# Substitutions in a nanobody against an Immunity protein 35 domain

The starting design is a nanobody (VHH) that sets CDR2, CDR3 and part of its framework against an Immunity protein 35 domain-containing protein from Desulfovibrionaceae.

Target sequence, possibly one domain of the protein: MTKMSQSAAARVEDLLREQLSELGIEVAKLEPHVVAENMKCDVFSDESMIYYWKGEPILRVEPESSEDGTTSWRMYTKDDLPAQ

Starting nanobody: EVQLLESGGGEVQPGGSLRLSCAASGFTISDYSMSWYRQAPGKQREWVSTINRLSMTIYAESVKGRFTISRDNAKNTLYLQMSSLRAEDTAVYYCAKDSSTGLFGNPFRADFDYWGQGTLVTVKP

The predicted pose of the binder on its target:
């Protein structure tokens, strides 16, 4: 499985907070069971993943291989995501 | 001292079910993302499932709909309920504690600081 750097993983966390905040949701103020009932993450065989809030995609993350064998991670917010 | 002790592995026929347990000590499992990994002979260790600090569950595509991760915070124990088992599920299964403080979990962060010794699951042909 491809490893994500600490900085890229932190960026995923930041983007998720931003996307939820744009929906008027501050995750730190929610009870964990509320988050668990409304938030989902699908992970695909190509190692991409999509986070959802109430069934709507809010962030897609996918690996991008460089010719030197390193991996960077592309991140797409909900305005750039395809409709379900 | 952090310890993770897996149990519940065994031999099962295709289509069967098993429940794996991971008893944790030395830390509170709800404070961290916790994961199951598996390793088949001659293969790289493969991520199976994660439960994060918000109790959100995430599954590898190959096990989605067949496996359920859960935890019992009162017993400080992580579980993996496996059903509809197939030959390709044969592996040693490991539970792992994530060292990161992230809330949402990220299976591609492979820097787990503690692993159990594993429990063998064999699905007969």

Residues are numbered sequentially along each chain, not by an antibody scheme. All structures and binding outcomes here are predictions, with no experimental measurements behind them.

In CDR2, M56 and I58 lie on the target strand around C41, while framework residues W47, E61 and K64 meet target V43, S45 and D42, respectively. CDR3 places F104 against helical target residues E13, L16 and L20, F108 between the target's N-terminus and its strands, and R109 on target Q6 and A9. Each candidate is made from the current lead and compared with it.

## Candidate 1: I58D

I58D, in CDR2, is predicted to be severely damaging. Isoleucine rests on target C41, whereas the aspartate variant cannot be placed reliably on the target. Burying a carboxylate against this nonpolar spot is probably costly. The starting design remains the current lead.

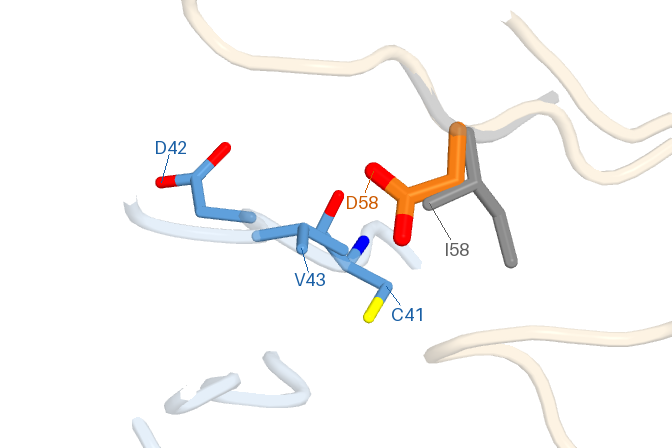
I58D overlaid on the earlier pose near target C41, D42 and V43, with the old side chain gray, the new one orange and target residues blue. In every panel, a dashed line is a polar contact in that particular model; the description keeps to bonds found in a majority of the models.

## Candidate 2: F108K

The CDR3 substitution F108K is predicted to be very damaging and is dropped. Phenylalanine touches target M1, M4, V43, E47, M49 and W73, and its backbone hydrogen-bonds to that of M4. With lysine, no dependable binding mode emerges, presumably because these largely hydrophobic surroundings accommodate a charge poorly.

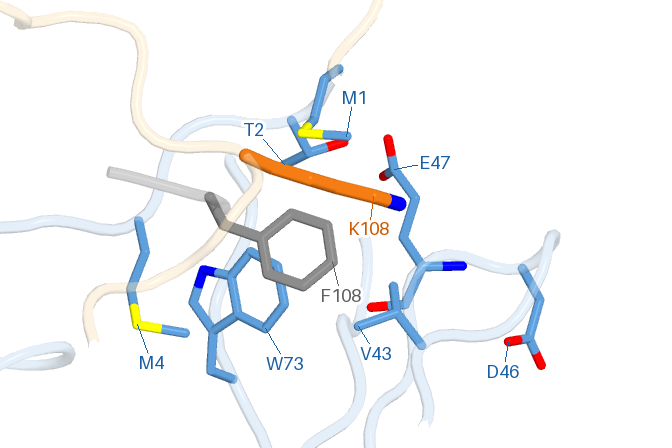
F108K overlaid on the earlier pose, among target M1, M4, V43, E47 and W73.

## Candidate 3: R109F

R109F, next along CDR3, is predicted to be advantageous. The ring keeps arginine's contacts with target Q6 and A9 and adds M4 and S5. A flat, uncharged side chain may cover this junction of loop and helix better than a flexible, charged one. Elsewhere, binder E61 gains target F44 and binder M56 loses target K40. This candidate becomes the current lead.

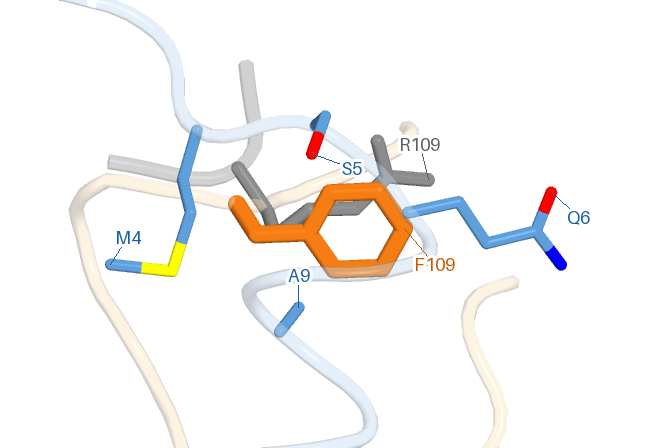
R109F beside target M4, S5, Q6 and A9.

## Candidate 4: M56W

In CDR2, M56W is predicted to be strongly damaging and is not kept. Methionine touches target M39 and Y51 in the current lead, and tryptophan adds K40 and C41. However, binder E61 loses its hydrogen bond to the target S45 backbone, and binder F104 and F108 lose target V27 and M1, respectively. The bulky indole may make room for itself at the expense of the wider fit.

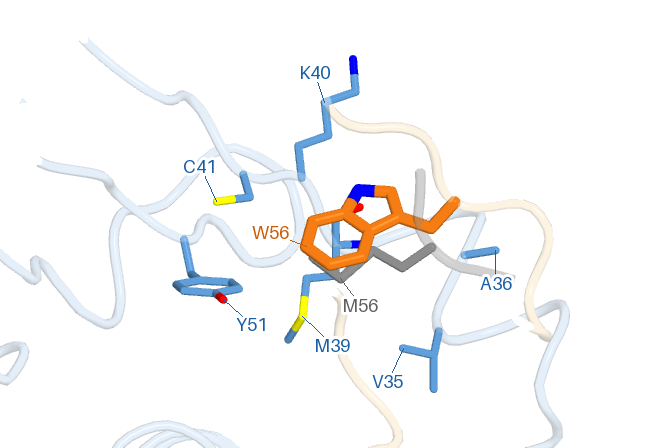
M56W with target M39, K40, C41 and Y51.

## Candidate 5: F108A

F108A is predicted to be tolerated, leaving the design about level with the current lead. Alanine keeps the backbone hydrogen bond to target M4 and still touches M4 and W73, but gives up M1, V43, E47 and M49. The ring therefore seems to contribute less than its contacts suggest, and lysine's trouble here was more likely what it introduced than what it removed. The current lead retains F108.

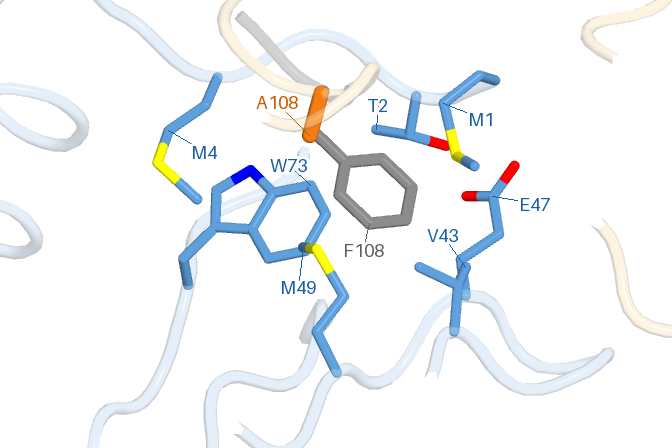
F108A among target M1, M4, V43, E47, M49 and W73.

## Candidate 6: L54V

Shortening a CDR2 side chain with L54V is predicted to be advantageous. Valine holds on to target V35 but no longer reaches V27. Nearby, binder M56 gains target K40 and binder I58 gains target V43, while the backbone hydrogen bond to target Y51 passes from binder G105 to F104. The smaller residue may let both loops settle more comfortably. L54V joins R109F in the current lead.

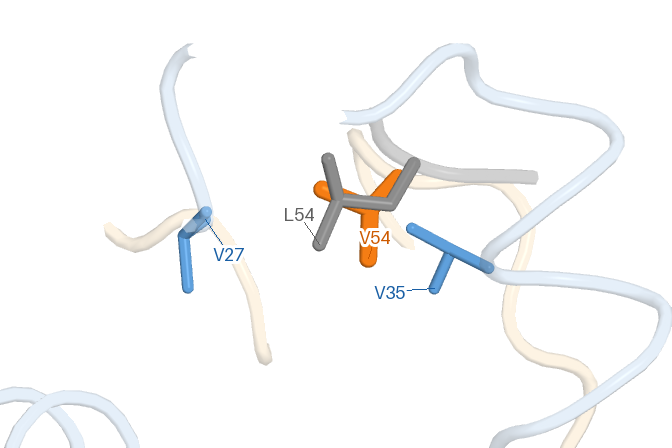
L54V next to target V27 and V35.

## Candidate 7: N106P

N106P, in the middle of CDR3, is predicted to be damaging. Asparagine lies against target M49, whereas proline meets M4, A9 and V12. Framework contacts with target M1 also rearrange, and binder I58 loses target V43. Proline's restricted backbone plausibly pushes the loop into a less suitable shape, and N106 stays.

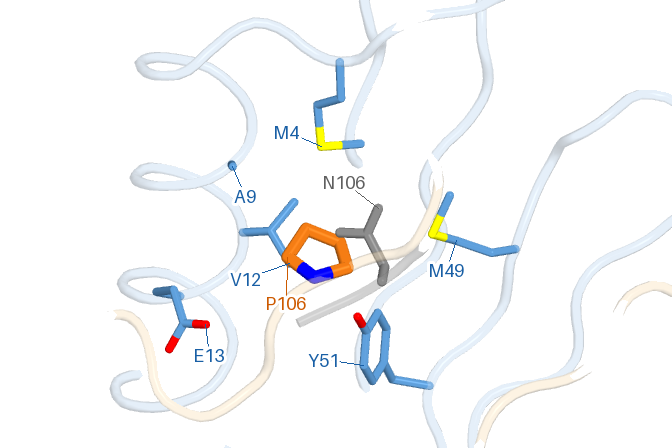
N106P with target M4, A9, V12 and M49.

## Candidate 8: F109P

F109P is predicted to be highly damaging and is set aside. Where phenylalanine covers target M4, S5, Q6 and A9, proline only grazes K3 and M4. Losing that cover is the simplest explanation, although proline may also strain CDR3.

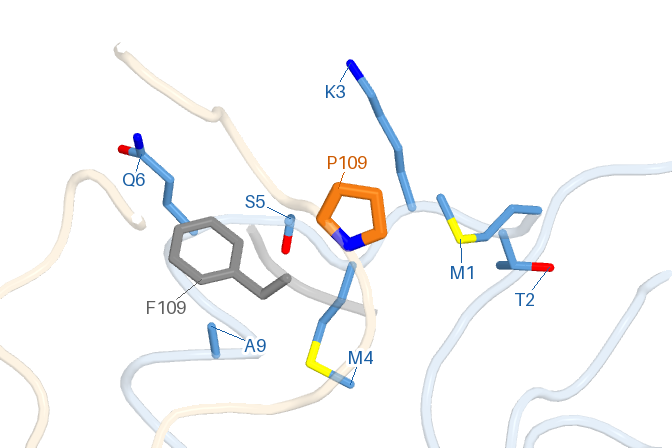
F109P near target K3, M4, S5, Q6 and A9.

## Candidate 9: G105H

The prediction for G105H, in CDR3, is that it is severely damaging. Glycine just brushes target E13 and Y51. Histidine takes over the backbone hydrogen bond to Y51 from binder F104 but adds no packing of its own, and binder I58 and P107 both lose target V43. The loop may need a conformation that glycine adopts most easily. G105 is retained.

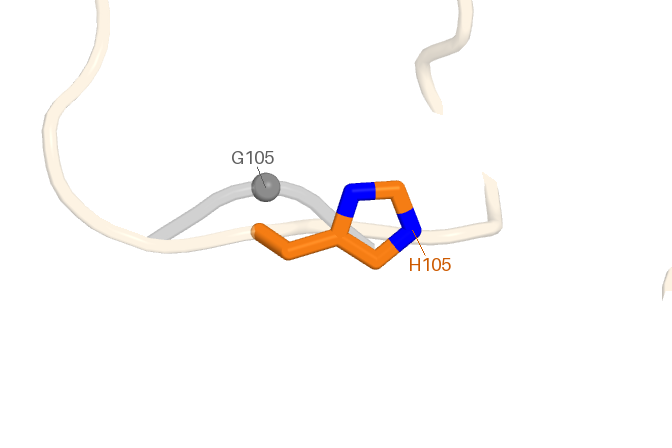
G105H, with no target residue close enough to be drawn.

## Candidate 10: F109L

F109L is predicted to be damaging. Leucine reaches only target A9, leaving behind the ring's contacts with M4, S5 and Q6. Hydrophobicity alone appears insufficient at this CDR3 position, where the breadth of the ring probably matters. The current lead keeps phenylalanine.

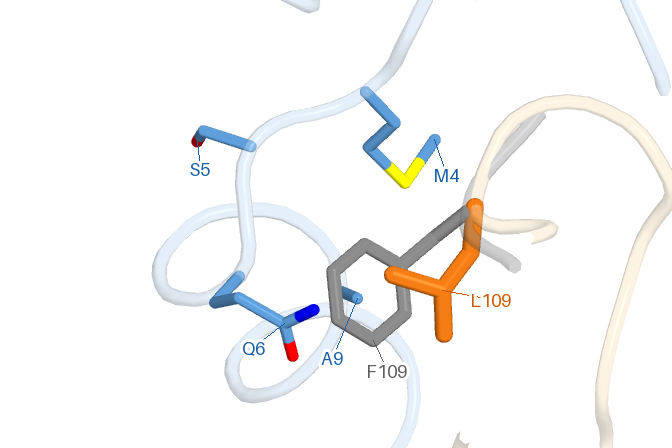
F109L beside target M4, S5, Q6 and A9.

## Candidate 11: F104V

Earlier in CDR3, F104V is predicted to be strongly damaging and is discarded. Phenylalanine nestles among target E13, L16, L20, V27 and M39, with backbone hydrogen bonds to E13 and Y51. Valine keeps the E13 bond but packs only against L16 and Y51. It is probably too short to fill this mostly hydrophobic pocket.

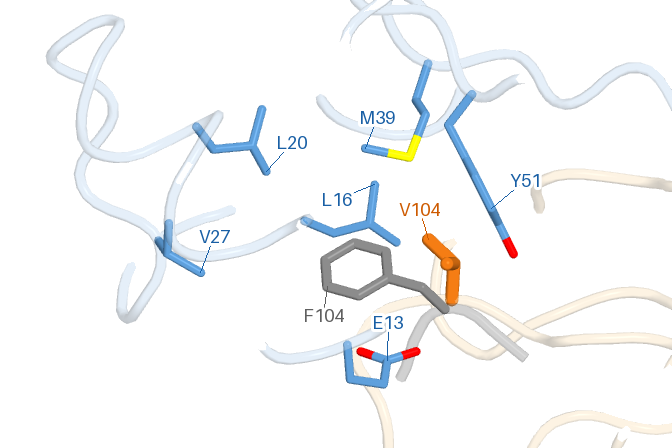
F104V among target E13, L16, L20, V27, M39 and Y51.

## Candidate 12: F104L

F104L is predicted to be damaging, though less so than valine. Leucine preserves packing with target E13, L16, V27 and M39 and the E13 hydrogen bond, but misses L20 and the bond to Y51. This fits a pocket that rewards fuller occupancy, and F104 stays in place.

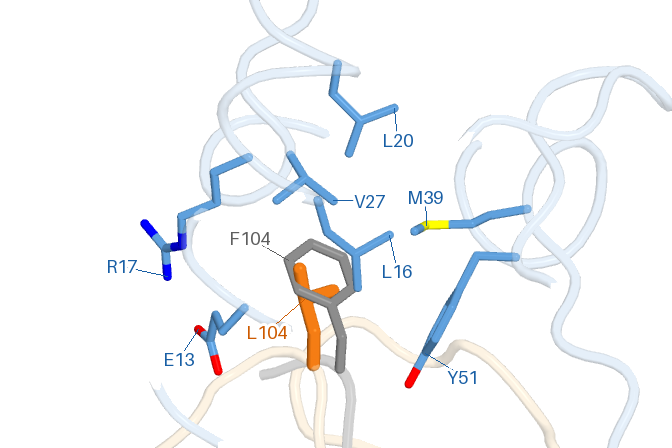
F104L with target E13, L16, L20, V27, M39 and Y51.

## Candidate 13: F104K

At the same position, F104K is predicted to be very damaging. The variant has no reliable pose, so there are no new contacts to compare. Lysine has length, but would presumably bring a charge to the place where the ring meets target L16, L20 and M39. The current lead is unchanged.

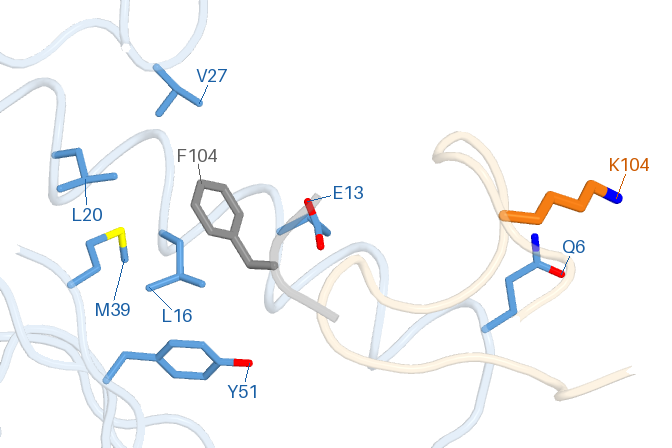
F104K overlaid on the earlier pose, near target E13, L16, L20, V27 and M39.

## Candidate 14: L103Y

The neighbouring substitution L103Y is predicted to be damaging and is not carried forward. Both residues make a backbone hydrogen bond to target E13, and tyrosine also reaches V27 and A28. Meanwhile, binder M56 and I58 lose target K40 and V43, respectively, and the bond to target Y51 moves from binder F104 to G105. Those shifts may outweigh the added packing.

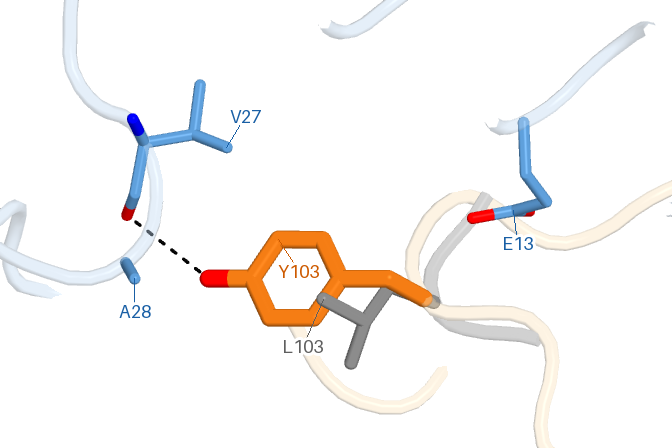
L103Y beside target E13, V27 and A28.

## Candidate 15: S55I

Back in CDR2, S55I is predicted to be highly damaging. Serine touches target P32, and isoleucine adds A36, while the bond to target Y51 again moves from binder F104 to G105. These modest changes do not explain so large an effect. Serine is kept.

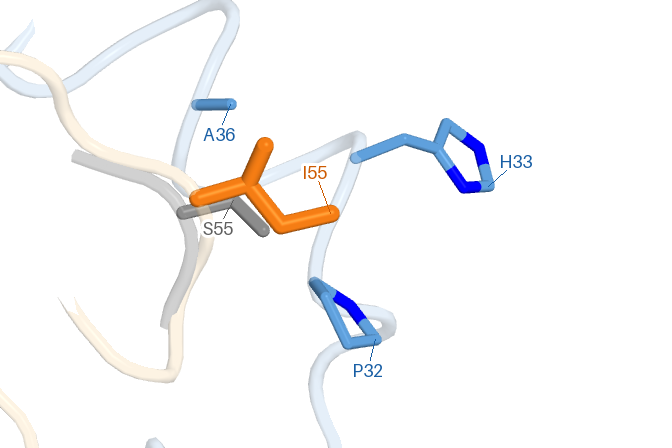
S55I near target P32, H33 and A36.

## Candidate 16: M56L

M56L is predicted to be advantageous. Leucine retains methionine's contacts with target M39, K40, C41 and Y51 and picks up V35, which binder V54 relinquishes. Binder F104 also gains target L30. A compact, branched side chain may fit this CDR2 site more snugly than flexible methionine or bulky tryptophan. The substitution enters the current lead.

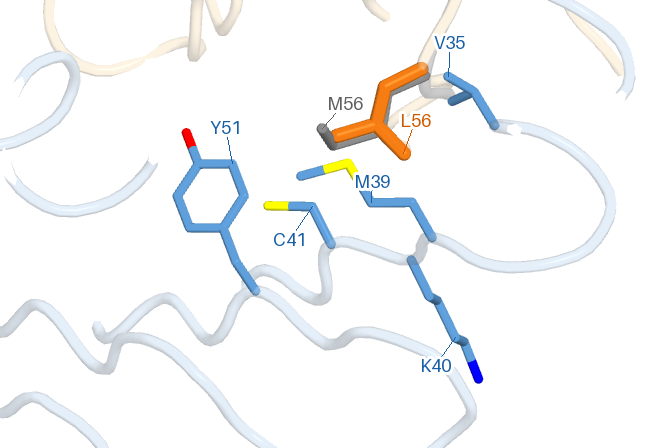
M56L among target V35, M39, K40, C41 and Y51.

## The final design: L54V+M56L+R109F

The best design of the series is L54V+M56L+R109F. It is predicted to be far better than the start, and its interface is modelled with confidence.

Final nanobody: EVQLLESGGGEVQPGGSLRLSCAASGFTISDYSMSWYRQAPGKQREWVSTINRVSLTIYAESVKGRFTISRDNAKNTLYLQMSSLRAEDTAVYYCAKDSSTGLFGNPFFADFDYWGQGTLVTVKP

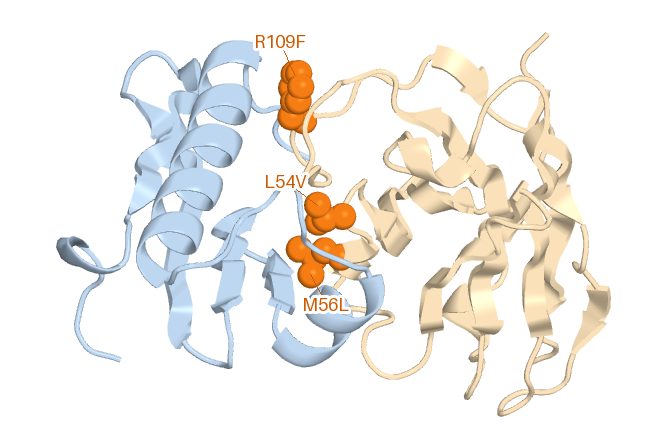
The whole final complex, with the target pale blue, the binder pale orange and the L54V+M56L+R109F side chains as orange spheres.

## What this target wants from a binder

In CDR3, the predictions favor phenylalanine at 104, filling the pocket around target L16, L20 and M39, and at 109, covering target M4, S5, Q6 and A9. Leucine falls short at both. Backbone hydrogen bonds to target M4, E13 and Y51 accompany this packing, and binder position 108 accepts alanine about as well as phenylalanine.

In CDR2, they favor modestly sized aliphatic residues, with valine at 54, leucine at 56 and isoleucine at 58, the last two lying over target C41. The framework contacts of W47, E61 and K64 are present in the final design, although their importance is untested.

The predictions argue against aspartate at binder position 58, lysine at 104 or 108, proline at 106 or 109, and the bulkier residues tried at 55, 56, 103 and 105. Extra contacts alone are a poor guide: the favored side chains appear to fit their own site while leaving the rest of the interface well seated.